# Designing a nanobody against a YCII-related domain-containing protein

The target was a YCII-related domain-containing protein from Hymenobacter.

Target sequence: MSLFAYLLQPAGGTLSCPEAAQAEAEILAAHFRHLQRLQVGHLLKLAGVGGQANFGMVLFEAESSAMAEAVMNADPLVSSGCMTAQCVPFQIVLQSMSTQLPNAA

Starting nanobody, numbered sequentially: QVQLVESGGGLVQPGGSLRLSCAASGSTLGIILTGWYRQAPGEQRESVASMARFGGTDYADSVKGRFTISRDNAKNTVALQMNSLKPEDTAVYYCHALAFGSNGEVDYWGQGTQVTVSS

This is the structural model for those sequences.
Amino acid sequence: MSLFAYLLQPAGGTLSCPEAAQAEAEILAAHFRHLQRLQVGHLLKLAGVGGQANFGMVLFEAESSAMAEAVMNADPLVSSGCMTAQCVPFQIVLQSMSTQLPNAA
Amino acid sequence: QVQLVESGGGLVQPGGSLRLSCAASGSTLGIILTGWYRQAPGEQRESVASMARFGGTDYADSVKGRFTISRDNAKNTVALQMNSLKPEDTAVYYCHALAFGSNGEVDYWGQGTQVTVSS
Repeated sequence: MSLFAYLLQPAGGTLSCPEAAQAEAEILAAHFRHLQRLQVGHLLKLAGVGGQANFGMVLFEAESSAMAEAVMNADPLVSSGCMTAQCVPFQIVLQSMSTQLPNAA
Repeated sequence: QVQLVESGGGLVQPGGSLRLSCAASGSTLGIILTGWYRQAPGEQRESVASMARFGGTDYADSVKGRFTISRDNAKNTVALQMNSLKPEDTAVYYCHALAFGSNGEVDYWGQGTQVTVSS
């Protein structure tokens, strides 16, 4: 297992998201289910948004770069064309730990 | 959990304008759809306008061209600009959000704000 990241960005100048709110909402619900499947499978390490929700990042484990790209391409935000993405190998150089403990009342 | 608070309702003459605002708080990053519903006395609650995360919009036919939904992501607010108001627009207006949570999709509702259009 290796660590990969894919970065989600708006499609450059060409909008492929449905103009109808309900259709776009269905793609977003499917995107959250995709991330939830990675989370339940213990592959998801981090998913987050930046800016005005115009940038996303998904950090996860996969057995190969080919499998990591398949995971990225299966993301409904990517497969629908709403956003573009790039999948890259990733290495954590520095990470902070939470200092808050459950029983530290 | 998401809390929604509406403001901006009131009494206005036909042809007038009002701007409704809805502030969202709590777990707002999971919101996938926001919008406005209205309910007149003796009628069912109906969708007025909605906006999805990346700007997709829907409007009821009865308000198209007169009402505009907009959003300020920095303030977690959604607004409804209501122009050319008619007596038929008189209703309680509710802010609505559809959010994805740990148990799937959940609907959240504000308390409602009264809009009255009369001479």

All structures and binding effects here were predicted, not measured, and may be mistaken.

## CDR3 and CDR2 along the target helix

The first trial made two replacements in the binder's CDR3: F to M at position 100 and S to G at position 102. F100 had rested against target F32, R33 and Q36, while S102 grazed Q36. The pair came out ahead in the prediction and became the reference, the best design so far. M100 lay against target A29 and F32, and the binder's G101 backbone gained a hydrogen bond to Q36. A more flexible loop may have fitted the helix better, though neither replacement was tested alone.

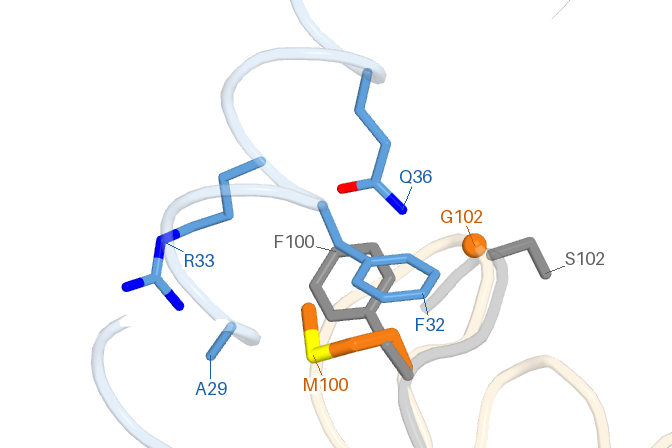
F to M at position 100 and S to G at position 102, with old side chains gray, new ones orange, and target A29, F32, R33 and Q36 blue. Throughout, dashed lines are the polar contacts of just the one model drawn; the discussion ignores those that don't recur across predictions.

Next came R to K at position 53, in CDR2, where arginine touched target L28 and hydrogen-bonded through its backbone to target E24. Predicted binding was essentially unchanged, and R53 stayed. Lysine kept the backbone bond but lost the L28 contact, which apparently mattered little.

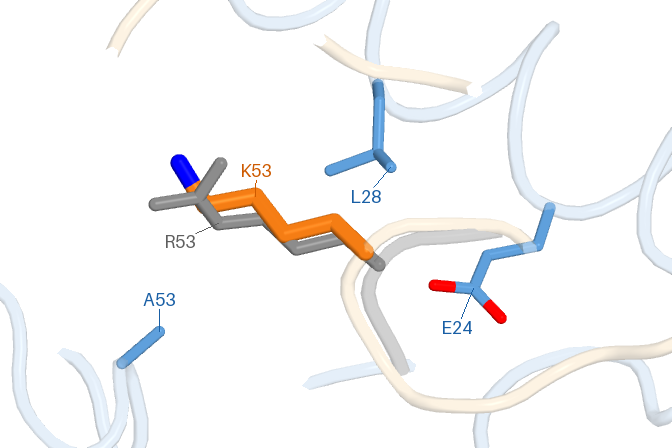
R to K at position 53, near target E24, L28 and A53.

The third trial changed F to L at position 54. The ring had contacted target C17, E24 and L28, with the backbone bonded to E24. This replacement was predicted to improve binding and entered the reference. Leucine retained the E24 and L28 interactions but not C17, and binder R53 lost its contact with L28. A smaller hydrophobic side chain may have fitted more comfortably, but the contacts alone did not explain the gain.

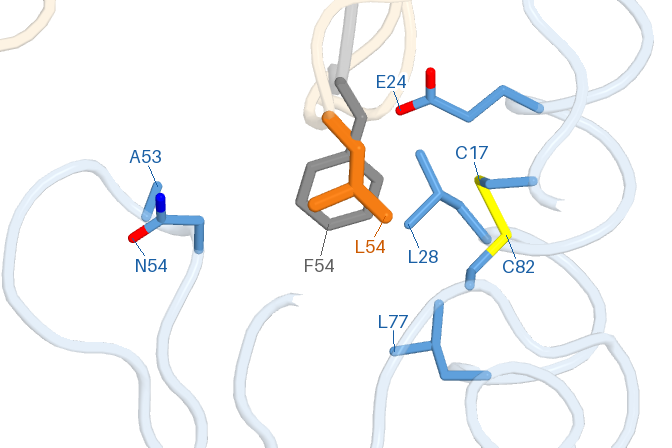
F to L at position 54, with target residues including C17, E24, L28 and L77.

## CDR1 near target F32, and the CDR3 loop

The fourth trial combined L to W at position 29 with N to G at position 103. L29 had only brushed target F32 and V49, and binder N103 had no consistent partner. The variant came out level with the reference and was set aside. W29 settled against target F32, without evident benefit from the aromatic pairing, while G103 made no lasting contact.

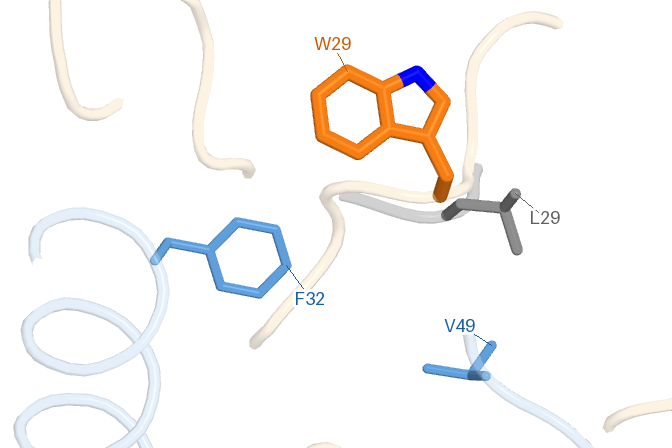
L to W at position 29, beside target F32 and V49.

N to G at position 103 was then tried alone, again removing an asparagine with no regular target contact. The model saw no real difference, so the reference stood. Glycine also found no partner, and the two trials together suggested that W29 was roughly neutral too.

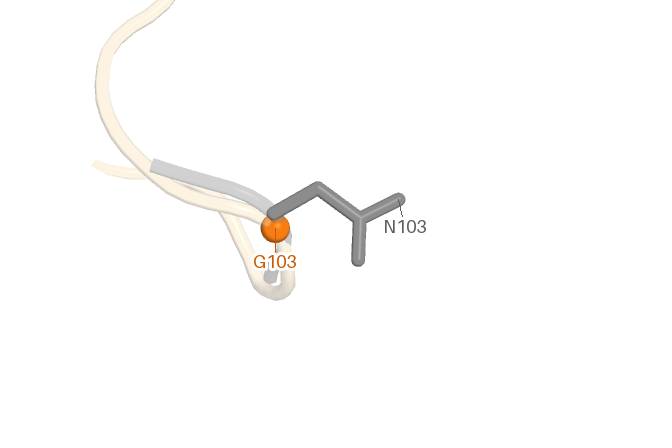
N to G at position 103, with no target residue near enough to show.

## Both ends of the target helix

The sixth trial made G to I at position 56 and D to Y at position 58. The G56 backbone had bonded to target E24, while D58 touched target A20 and A21 and hydrogen-bonded to the backbone of A21 and Q22. Predicted binding was far weaker, and the pair was dropped. The model could not place this binder reliably, so no new contacts could be read. Isoleucine may have distorted a turn suited to glycine, but this trial could not separate the replacements.

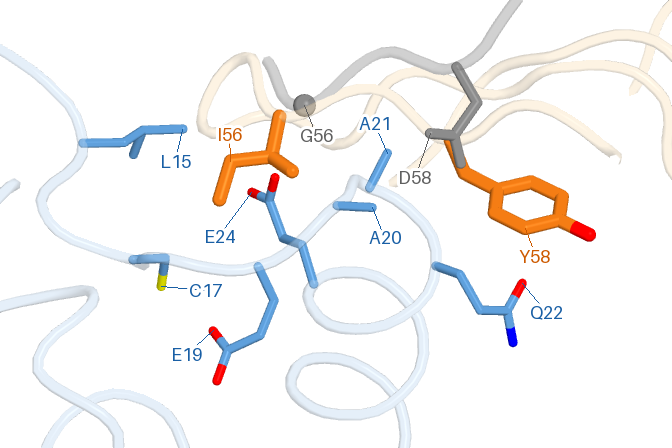
G to I at position 56 and D to Y at position 58, near target E19, A20, A21, Q22 and E24.

In CDR3, G to R at position 102 was paired with E to K at position 105. G102 had lightly touched target Q36, as E105 had target A29 and R33. The prediction hardly moved, and neither was kept. K105 formed a salt bridge with target E26, while R102 had no stable contact. Exposed charge pairs often gain little because water competes for them, which may have applied here.

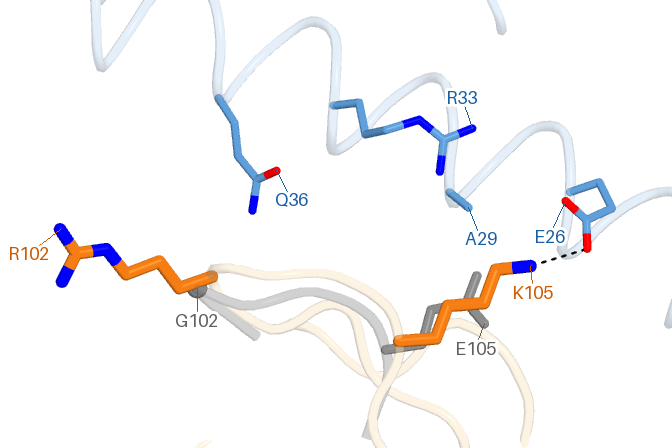
G to R at position 102 and E to K at position 105, with target E26, A29, R33 and Q36.

The eighth trial combined L to W at position 29, G to S at position 30, L to M at position 33 and G to R at position 104. L29 had skimmed target F32 and V49, G30 had grazed F32, L33 had covered target A21 and A25, and G104 had no regular partner. Together they were predicted to stabilize the complex, and all four joined the reference.

W29 leaned on target F32, while S30, M33 and R104 behaved much like their predecessors. Binder M100 now reached target R33, and the binder's N103 backbone bonded to target R33 and Q36 as the G101 bond disappeared. A reseated CDR3 may have supplied the gain, but no single replacement could be credited.

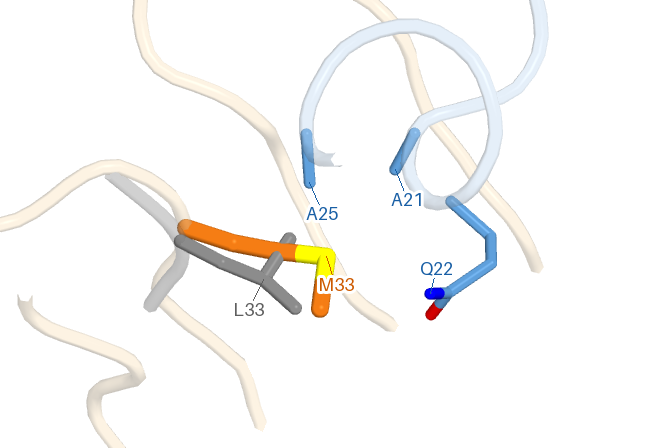
L to M at position 33, facing target A21, Q22 and A25.

## CDR2 around target E24, with neighboring loops

The ninth trial made S to G at position 30, M to L at position 33, G to S at position 56 and G to S at position 102. S30 and G102 had grazed target F32 and Q36 respectively, M33 had covered target A21 and A25, and G56 had bonded to E24. This variant came out behind in the prediction and was discarded.

The three restored starting residues kept similar contacts, and S56 added several, including hydrogen bonds to target P18 and E24. However, backbone bonds from binder G55, T57 and N103 to target E24, A21 and Q36, respectively, were lost. The new contacts seemingly did not repay the disturbed backbone.

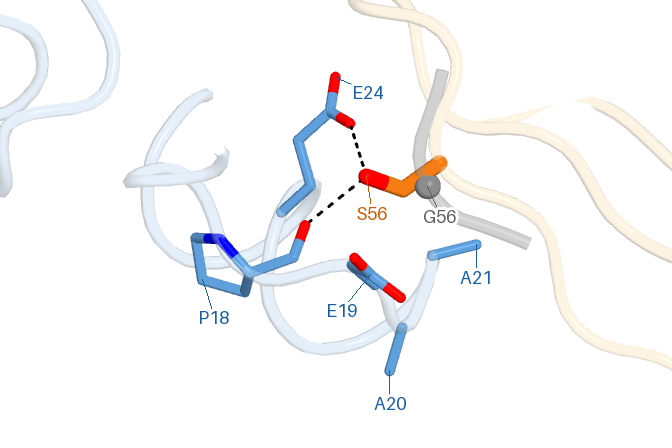
G to S at position 56, among target P18, E19, A20, A21 and E24.

D to Y at position 58 was next combined with N to S at position 103. D58 had engaged target A20, A21 and Q22, and the binder's N103 backbone had bonded to target R33 and Q36. Predicted binding stayed about the same, leaving the reference in place. Y58 merely brushed A21, and S103 kept only the R33 bond. The lost bonds thus looked dispensable, which pointed to I56 as the likelier cause of the sixth trial's loss.

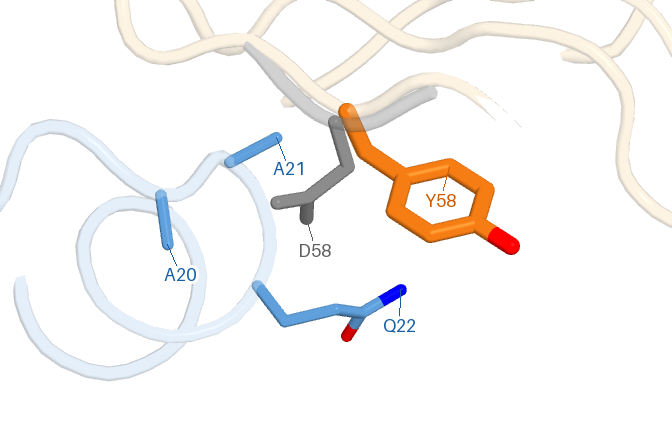
D to Y at position 58, beside target A20, A21 and Q22.

The eleventh trial made A to S at position 52 and L to F at position 54. A52 had sat against target A21 and E24, and L54 against E24 and L28, with a backbone bond to E24. The pair was predicted to impair binding and was not kept. S52 hydrogen-bonded to E24, and F54 additionally reached target C17, L77 and M83. Yet binder positions 53 to 55 lost their backbone bonds to E24, and T57 its bond to target E19. The larger side chains probably displaced the loop.

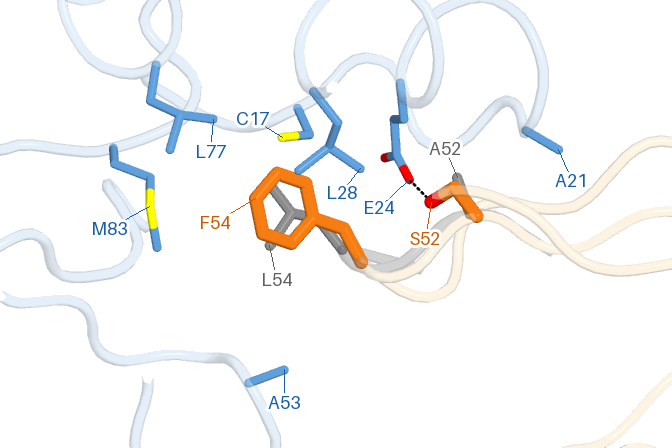
A to S at position 52 and L to F at position 54, near target C17, A21, E24, L28, L77 and M83.

The twelfth trial brought S to L at position 30, G to S at position 55, G to R at position 56 and N to D at position 103. S30 had skimmed target F32, both glycines had bonded to E24, and binder N103 to target R33 and Q36. By the model, the variant was much less likely to bind, and the reference remained.

R56 reached target P18 and E19 and still bonded to E24, but S55 scarcely met E24. L30 still skimmed F32, and D103 held only R33. Binder W29, L54 and T57 lost target F32, L28 and E19, respectively. Crowding at the glycines may have shifted the whole interface, although the replacements were not separated.

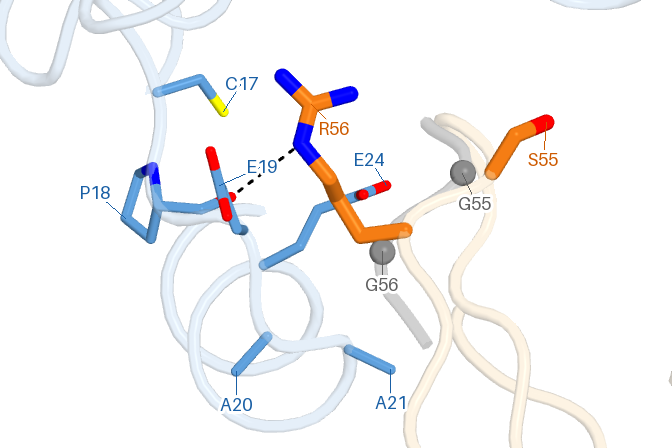
G to S at position 55 and G to R at position 56, near target P18, E19 and E24.

L to G at position 54 then replaced the leucine lying against target E24 and L28. The design fell far behind in the prediction, so L54 stayed. Glycine preserved its backbone bond to E24, but binder R53 lost its own and touched target A53. A salt bridge the reference had by then, from binder E105 to target R33, also vanished. Position 54 appeared to need moderate hydrophobic bulk, with leucine preferred over both glycine and phenylalanine.

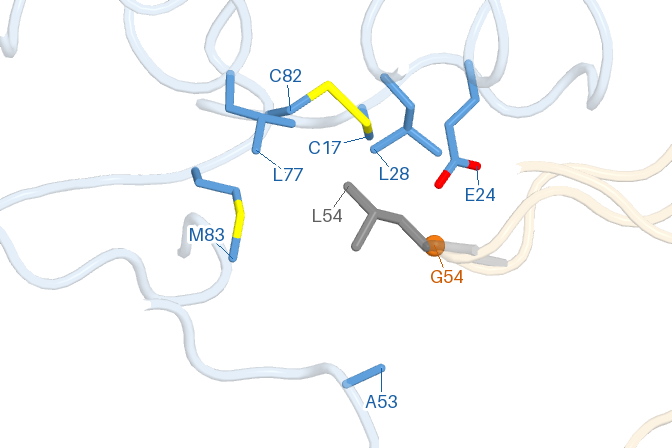
L to G at position 54, with target residues including E24, L28 and L77.

The fourteenth trial changed A to P at position 52, where alanine touched target A21 and E24. It was predicted to destabilize the complex severely and was dropped. Proline touched the same residues, but binder R53 lost its bond to E24, and T57 both bonds to target E19 and A21. Proline's ring restricts the backbone and probably bent the loop out of register.

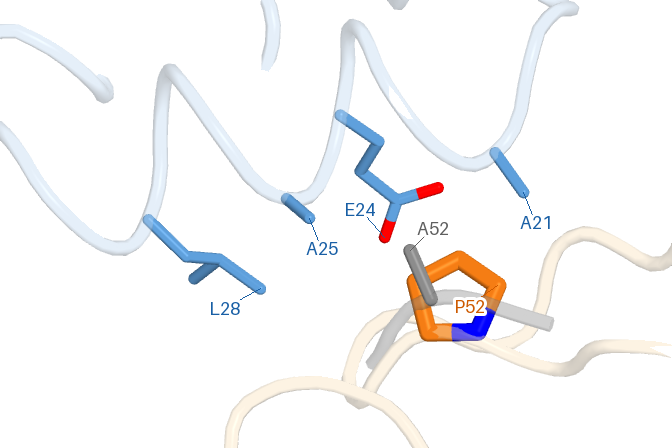
A to P at position 52, beside target A21, E24, A25 and L28.

T to M at position 57 altered a residue whose backbone paired with that of target E19 and A21. The prediction was practically a tie, and T57 was retained. M57 kept only the E19 bond, suggesting that losing one bond was tolerable while the E24 network survived.

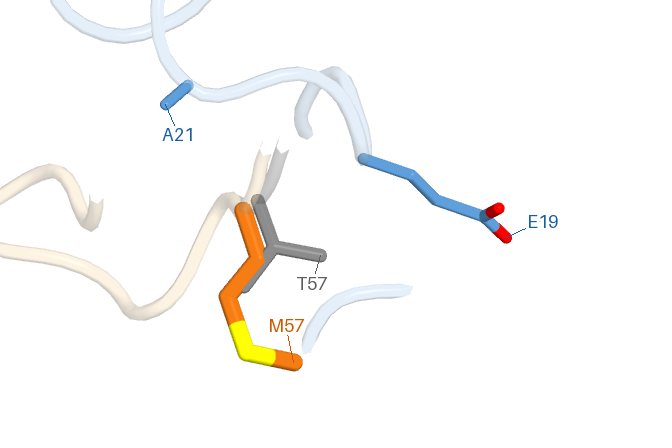
T to M at position 57, alongside target E19 and A21.

## The middle of the target helix

The sixteenth trial paired I to R at position 32 with R to K at position 53. I32 had nestled among target A25, L28, A29 and F32, and the R53 backbone had bonded to E24. Binding was predicted to be much weaker, and neither replacement was kept.

R32 bonded to the A25 backbone and touched L28 and A29, but lost F32. Binder M100 lost target R33, and binder N103 both its bonds. K53 kept its E24 bond and had been neutral earlier, so the likely cause was a charged arginine on a hydrophobic patch.

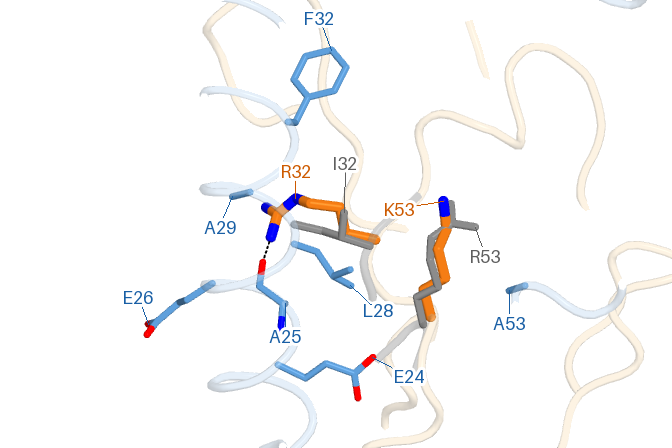
I to R at position 32 and R to K at position 53, near target E24, A25, L28, A29 and F32.

## The whole interface

The best design was the eighth trial's, which came out far ahead of the start in the prediction, with a confidently modelled interface. It carried W29, S30, M33, L54, M100, G102 and R104.

Final sequence: QVQLVESGGGLVQPGGSLRLSCAASGSTWSIIMTGWYRQAPGEQRESVASMARLGGTDYADSVKGRFTISRDNAKNTVALQMNSLKPEDTAVYYCHALAMGGNREVDYWGQGTQVTVSS

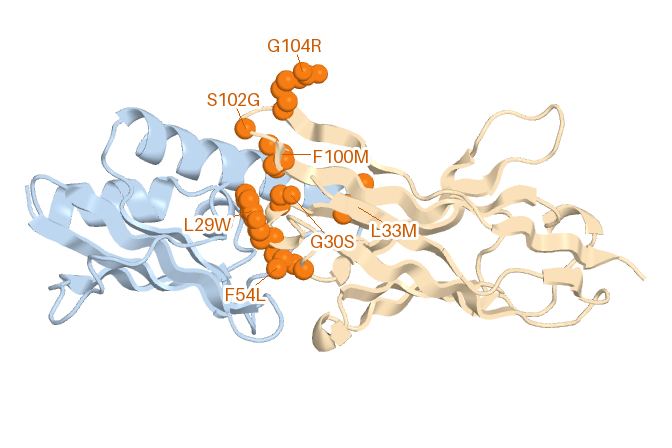
The final complex, with the target pale blue, the binder pale orange and side chains that differ from the start as orange spheres.

The predictions favored a CDR2 whose backbone at positions 53 to 56 hydrogen-bonded to target E24, with position 57 pairing along target E19 and A21. That arrangement went with a small A52, a medium hydrophobic L54, and glycines at 55 and 56. Along the target helix, they favored hydrophobic I32 against A25, L28, A29 and F32. Binder M33 and M100 flanked it, though both arrived only in groups of replacements.

Binder positions 53, 57, 58, 103 and 105 tolerated some change. The predictions argued against proline at 52, glycine or phenylalanine at 54, and arginine at 32, and every variant that replaced G56 fell behind. Extra side-chain contacts did not improve predicted binding when they came at the cost of the CDR2 backbone bonds.